Scientist: What surface does the binder cover on this target, an FkbM methyltransferase domain protein from the TACK group?

The target sequence is MAELSGSKDAPASRETVRLRHLKDQSSSYRKPFFQRLVHNYVHSNVTLIVKLGDLRVKFRPLSYDPIVIFSVLIRHIYGKIPANSVVVDVGAHIGTFSLHASLARSPTVLAFEPEPKNFELLRENLAINGLSGKVHAFKQAVWSRDEKRILFTSKGSAFHSFYPEKNGIGGTEPTDCVDINTILDPLNYPVLLKIDAEGSEYEIIPHINSINIGKISRIELEYHLGDPSRRIAFHSLLKWFSQKGFDVYLRHDVNVLSAFKKQQPQ

The starting minibinder is MKKDNGDFTIDIDDIIKFIGSKDPDNKKEIAKKLKKKSNDEKFIAAIAAFLFALIPYFFEWHDDDEAKKQYEEVKKLLKKILKN

Computed backbone of the complex, before any changes:
Amino acid sequence: MAELSGSKDAPASRETVRLRHLKDQSSSYRKPFFQRLVHNYVHSNVTLIVKLGDLRVKFRPLSYDPIVIFSVLIRHIYGKIPANSVVVDVGAHIGTFSLHASLARSPTVLAFEPEPKNFELLRENLAINGLSGKVHAFKQAVWSRDEKRILFTSKGSAFHSFYPEKNGIGGTEPTDCVDINTILDPLNYPVLLKIDAEGSEYEIIPHINSINIGKISRIELEYHLGDPSRRIAFHSLLKWFSQKGFDVYLRHDVNVLSAFKKQQPQ
Amino acid sequence: MKKDNGDFTIDIDDIIKFIGSKDPDNKKEIAKKLKKKSNDEKFIAAIAAFLFALIPYFFEWHDDDEAKKQYEEVKKLLKKILKN
């Protein structure tokens, strides 16, 4: 019998989260005046720089970039970054989490972003903060194997996935995929793995082999529950975390799962 | 306001003060500061979009009445700025 840590499921009353229908957070964001403003200027290529203390972030104000900046750099939805951790930033977008992680003492950060416009901003944001030597950016999608795949893009800038939108409005972009194990193989404990991969997390995470699981001290995951199959996959992922010796904590107001490696008596 | 590498830079503290302030004179001064940085309606609309995107996060979503008040205040100021 595979003996799991103390609780067979996530610890019952506090860590076991009854999955609620999360409210569509974009509904407040879609007020009629805001929608008209975006409609009138959606084709603008305007960028701004926002100064946050010593950081400068170049972003697209007529996009989801402001929400990502607030969530990651102001609210710190992924928590405090431990000193001297190797950080793997999957779905780095314009670099907000990688910038946050770089403030930790002596960090090494590997950042993966497949979408070309996001990746260009990611690189610019590293450059304007003098972080190109600390944060290593790759124009790649993280996946369960090395291959080329079609990335389905959207006008929202933050929502690119390997799964087509129902109405077919978005575009396509060929992209290089890298196996998560290829990324983790040369790394050493402790690794902080942050994943925001728009549904790919359910393929990526269970693919991590047992050697590489041993290198990971913490996973910070933005989860996606958009349809019944993702809800089933999410439940399977919770079981996987328990079986692999992680304690799981959910922040369902921001759709973030934090998994901490247990100290097992071995 | 600092101009860096040819891009317009906005200090996040000005945005936080604008959204969080209950003082109408302070909100008007911040709006004037933003208008002075750009004469282009596209930049003003972009700044307004940035402000509107952040209001729900500053008021913790569940406070829809305060977020609604902030949306209306930003809308009034934006209309005044864009008319001029």

Colleague: It covers an exposed strand and a neighboring, largely hydrophobic patch of helices. The binder's first strand pairs with the target's at Ile49 and Lys51, while its third and fourth helices lie across the patch. All structures and binding effects here are model predictions, presumably sensible but not measured.

Scientist: What happens with isoleucine in place of Thr9, a binder strand residue resting on the target's Ile49?

Colleague: Predicted affinity is about the same, so the starting design remains the baseline. The binder shifts, but Ile9 still meets Ile49. Both side chains are beta-branched and suit a strand, which may make them interchangeable.

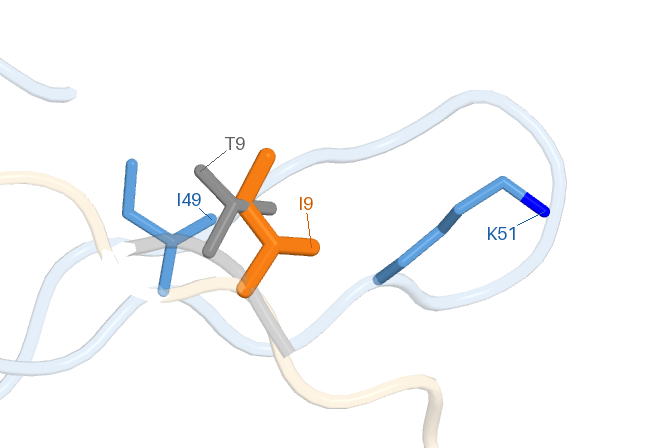
Isoleucine in place of Thr9 near the target's Ile49 and Lys51, with the old side chain gray, the new orange and target residues blue. Throughout, dashed lines are the polar contacts of just the one model drawn; the text follows the consensus of the predictions, so the two can differ.

Scientist: And leucine in place of the binder's Ile10, whose backbone hydrogen-bonds to the target's Ile49 and Lys51?

Colleague: The predicted effect is neutral, and the baseline stays. Leu10 keeps those bonds, presumably because backbone pairing tolerates a similar side chain.

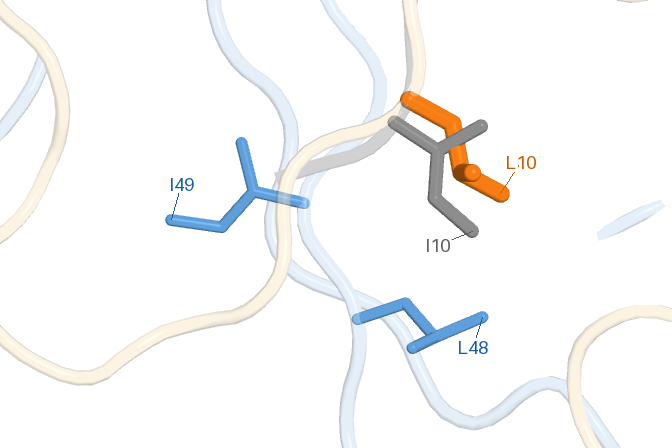
Leucine in place of Ile10, beside the target's Leu48 and Ile49.

Scientist: What about asparagine in place of Asp64, in the binder's fourth helix, with no lasting target contact?

Colleague: Computed affinity hardly moves, so it is not kept. Asn64 also stays clear of the target, and the charge there seems unimportant.

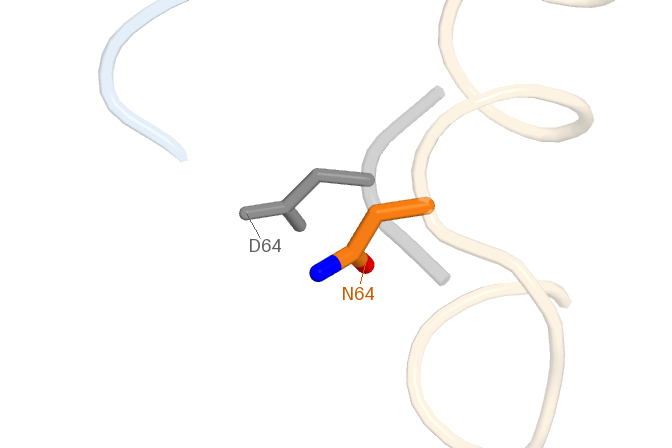
Asparagine in place of Asp64, with the old binder overlaid on the new pose and no target residue nearby.

Scientist: In that helix, Tyr71 lies against the target's Lys31. How does glutamate in place of Tyr71 fare?

Colleague: It is predicted to strengthen binding and becomes the baseline. Glu71 keeps the contact and adds a salt bridge to Lys31, so complementary charge is the likely reason. The binder also resettles, bringing its Phe52 against the target's Ser28 and Lys31, and its Lys42 against Ser44.

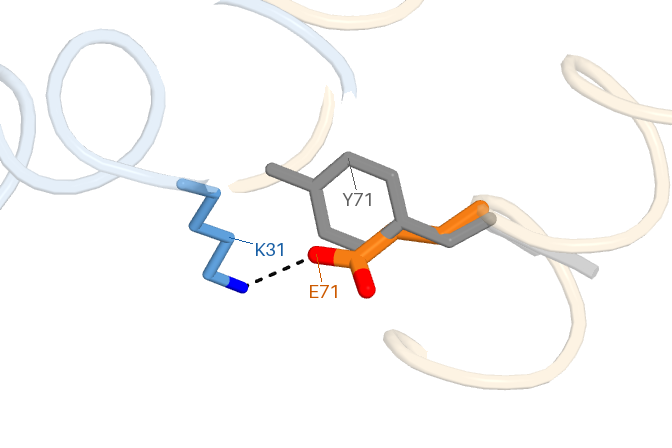
Glutamate in place of Tyr71, beside the target's Lys31.

Scientist: Now take glutamine in place of Pro56, which meets the target's Ser28 from the binder's third helix.

Colleague: Predicted affinity is lower, and we keep the baseline. Gln56 only grazes Ser28, and the binder's Phe52 leaves Ser28 and Lys31. Glutamine may seat this end of the helix less well.

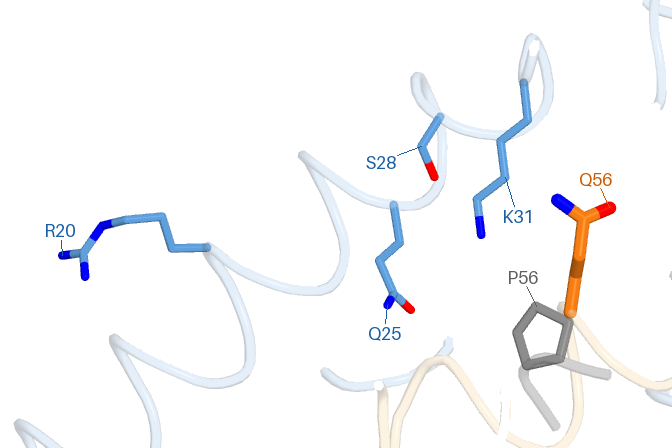
Glutamine in place of Pro56, with the target's Arg20, Gln25, Ser28 and Lys31.

Scientist: One candidate combines leucine in place of Phe52, tyrosine in place of Phe58 and phenylalanine in place of Trp61. In the baseline, Phe52 touches the target's Ser28, Lys31, Phe33 and Phe34, Phe58 touches Phe70, and the loop residue Trp61 brushes Arg18 and Arg20.

Colleague: The combination is computed to be unfavorable and is dropped. None of the new side chains holds a target contact. Lost aromatic packing is a plausible cause, but no single change can be blamed.

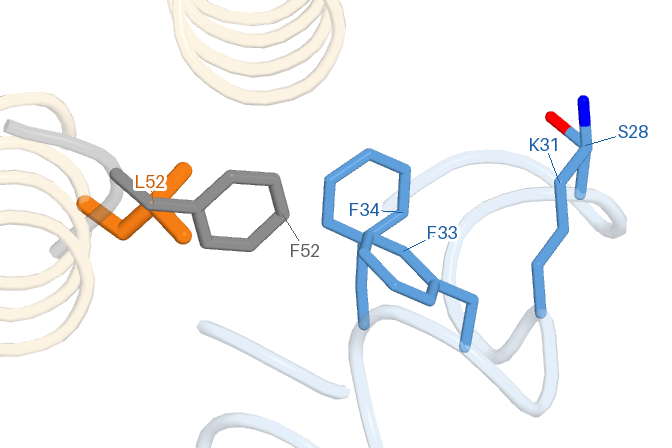
Leucine in place of Phe52, with the target's Ser28, Lys31, Phe33 and Phe34.

Scientist: What about just aspartate in place of Phe58, the third-helix ring against the target's Phe70?

Colleague: The predicted effect is negative, so Phe58 stays. Asp58 does not engage the target, and the binder shifts. Both replacements are more polar and lose Phe70, suggesting that this spot prefers a nonpolar ring.

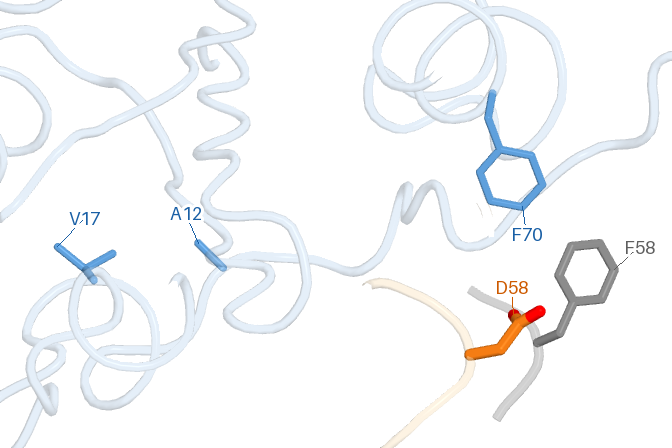
Aspartate in place of Phe58, with the target's Ala12, Val17 and Phe70.

Scientist: Its neighbor has no consistent target contact. What does glutamate in place of the binder's Phe59 do?

Colleague: It is predicted to weaken binding and is set aside. Glu59 only skims the target's Arg20, while the third helix loses contacts with Tyr41, Ser44 and Val46. Perhaps the ring supports the binder's own fold.

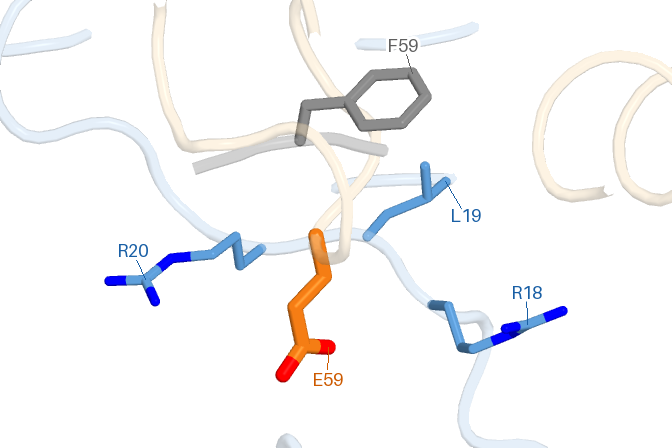
Glutamate in place of Phe59, near the target's Arg18, Leu19 and Arg20.

Scientist: And arginine in place of Phe52, the binder ring among the target's Ser28, Lys31, Phe33 and Phe34?

Colleague: Predicted affinity is lower, leaving the baseline as it is. Arg52 retains only Phe33, and the binder's Glu71 loses its salt bridge. A positive charge probably sits poorly beside the target's Lys31.

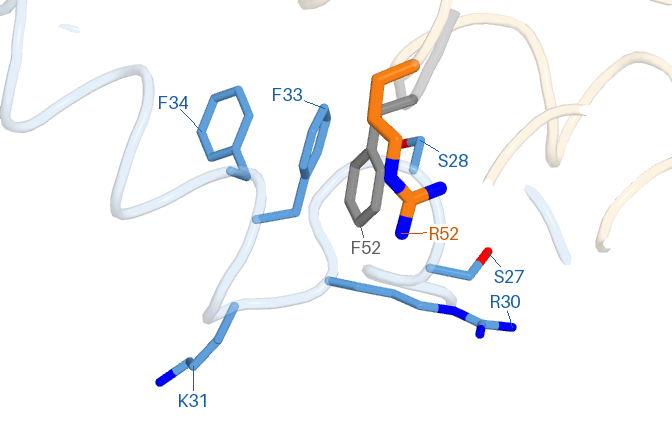
Arginine in place of Phe52, with the target's Ser27, Ser28, Arg30, Lys31, Phe33 and Phe34.

Scientist: How about arginine in place of Glu60, a binder loop residue just reaching the target's Arg18?

Colleague: That is computed to be unfavorable, so Glu60 remains. Arg60 finds no partner, and the binder's Phe52 slips off Ser28 and Lys31. Repulsion from Arg18 could contribute, though the original contact is faint.

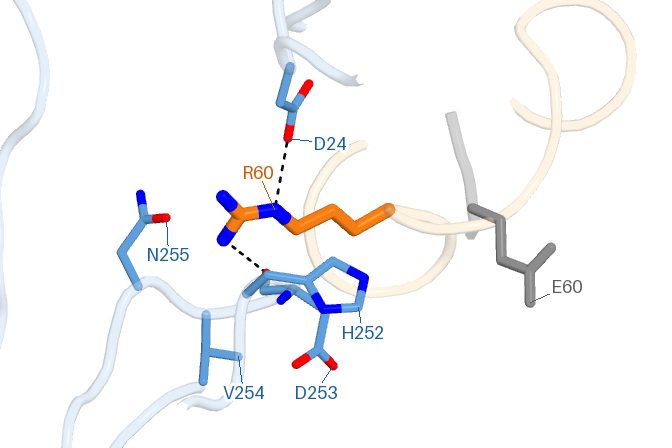
Arginine in place of Glu60, with the old binder overlaid on the new pose, near the target's Asp24 and His252 to Asn255.

Scientist: Lys22 sits in a binder loop without a stable target contact. What comes of alanine in place of Lys22?

Colleague: The predicted effect is negative, and it is not adopted. Ala22 makes no contact either, yet the binder moves and loosens around the target's Ser28, Lys31 and Ser44. The local contacts do not explain why.

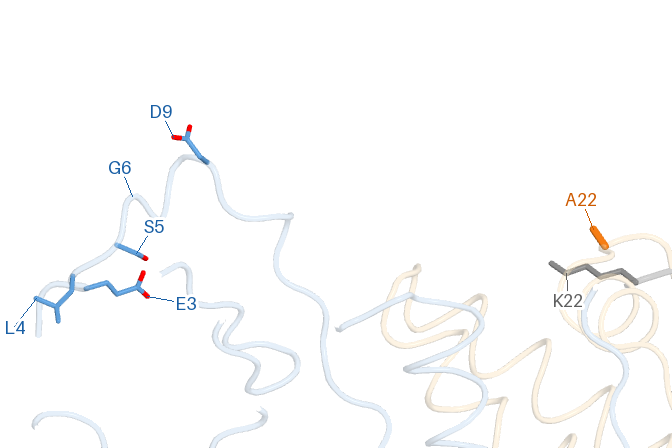
Alanine in place of Lys22, near the target's Glu3, Leu4, Ser5, Gly6 and Asp9.

Scientist: And histidine in place of Asp23, next in that loop and likewise free of the target?

Colleague: Predicted affinity is much lower, so the baseline holds. His23 has no partner, while the binder loses contacts with the target's Lys31, Ser44 and Val46. Aspartate may help shape the loop, but that is conjecture.

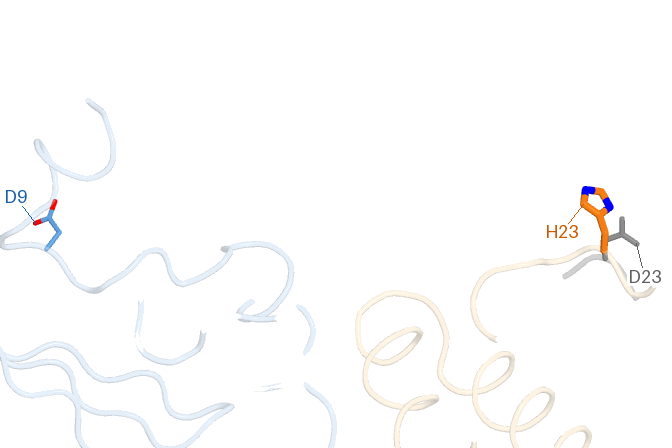
Histidine in place of Asp23, near the target's Asp9.

Scientist: Consider glutamate in place of Pro56, glutamate in place of Lys75 and phenylalanine in place of Leu78. Pro56 meets the target's Ser28. In the fourth helix, Lys75 touches Phe33, and Leu78 touches Phe33 and Leu37.

Colleague: Predicted affinity is higher, and all three enter the baseline. Glu56 lightly contacts Lys31, Glu75 keeps Phe33, and Phe78 only grazes it. The binder shifts, bringing its Ala49 to the target's Leu62 and its Phe50 to Phe70. Extra negative charge near Lys31 may help, which would fit neutral glutamine's result at position 56, but no change earns individual credit.

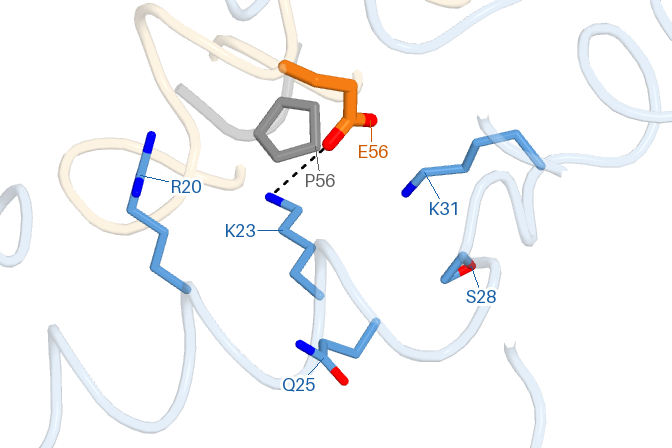
Glutamate in place of Pro56, with the target's Arg20, Lys23, Gln25, Ser28 and Lys31.

Scientist: What about lysine in place of Tyr57? That third-helix tyrosine lies against the target's Ile67 and Phe70 and hydrogen-bonds to Ser71 and Arg75.

Colleague: It is predicted to strengthen binding and is carried forward. Lys57 gives up the hydrogen bonds but keeps Ile67 and Phe70, presumably through its hydrocarbon stem. The binder's Glu56 now meets Ser27 and Ser28, though the new Ala49 and Phe50 contacts vanish. A flexible chain may let the helix settle, but the contacts give no clear explanation.

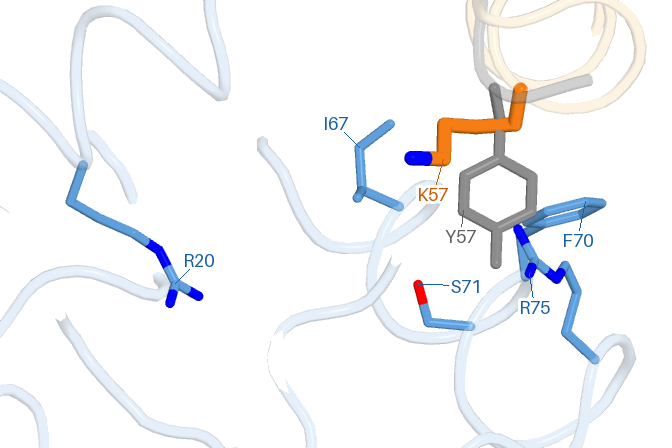
Lysine in place of Tyr57, with the target's Arg20, Ile67, Phe70, Ser71 and Arg75.

Scientist: Suppose we have isoleucine in place of Thr9, asparagine in place of Lys42 and glycine in place of Ala46. Thr9 touches the target's Ile49. In the third helix, Lys42 touches Ser44 and Val46, and Ala46 touches Val46, Leu48 and Pro61.

Colleague: Predicted affinity is essentially level, so the baseline stands. Ile9 also reaches Lys51 and Arg56, Asn42 keeps the old partners, and Gly46 makes only faint contact. The binder's Phe8 loses its backbone bond to Ile49. Gains and losses may cancel.

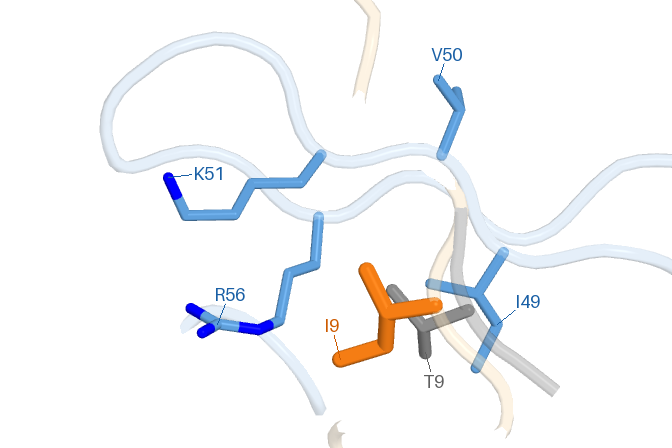
Isoleucine in place of Thr9, with the target's Ile49, Val50, Lys51 and Arg56.

Scientist: And isoleucine in place of Thr9 with asparagine in place of Ala45 and alanine in place of Phe52? The old residues meet, respectively, the target's Ile49, its Tyr41, and its Lys31, Phe33 and Phe34.

Colleague: The predicted effect is neutral, and none is kept. Ile9 stays on Ile49, Asn45 touches Leu37 and hydrogen-bonds to Tyr41, and Ala52 retains only Phe34. The binder's Ala48 picks up Phe33. Such contacts may offset the missing ring, so Phe52 seems dispensable in this setting.

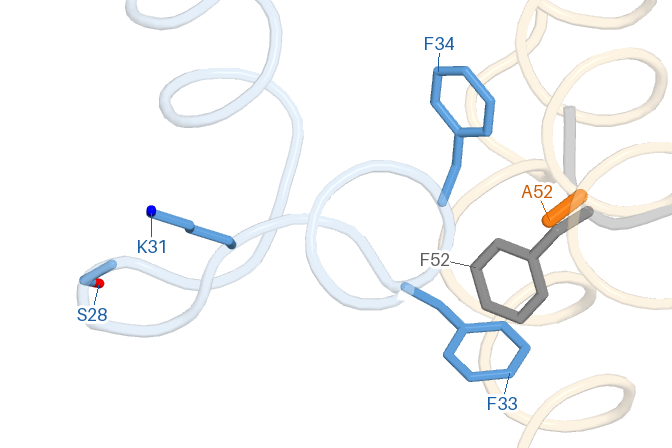
Alanine in place of Phe52, with the target's Ser28, Lys31, Phe33 and Phe34.

Scientist: Which design comes out best overall?

Colleague: The one carrying Glu56, Lys57, Glu71, Glu75 and Phe78. Its predicted affinity is much higher than the starting design's, and its interface is modelled with confidence.

Its sequence is MKKDNGDFTIDIDDIIKFIGSKDPDNKKEIAKKLKKKSNDEKFIAAIAAFLFALIEKFFEWHDDDEAKKQEEEVEKLFKKILKN

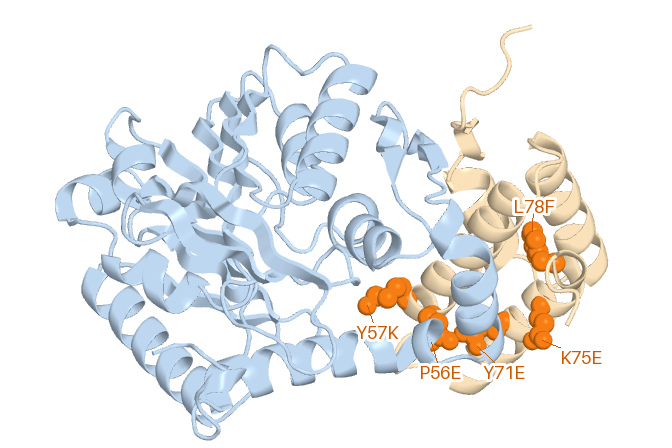
The final complex, with the target pale blue, the binder pale orange and side chains that differ from the start as orange spheres.

Scientist: So what does this target want from a binder?

Colleague: The predictions favor backbone pairing from binder positions 8, 10 and 12 to the target's Ile49 and Lys51, with some side-chain freedom at 9 and 10. They favor a mostly nonpolar third-helix face: small Ala46 and Ala53 against the target's Pro61 and Pro66, Phe50 against its Val50 and Phe59, and Leu54 and Phe58 against its Phe70. Lysine suits position 57, and the binder's Ile81 and Leu82 cover the target's Leu37. Near the target's Lys31 they favor negative charge, most clearly Glu71 and possibly Glu56 and Glu75. Phenylalanine fits position 52, though alanine is tolerated alongside other changes.

They disfavor arginine at binder positions 52 or 60, glutamine at 56, and acidic residues at 58 or 59. They also favor leaving the binder's Lys22 and especially Asp23 alone, even though neither holds on to the target.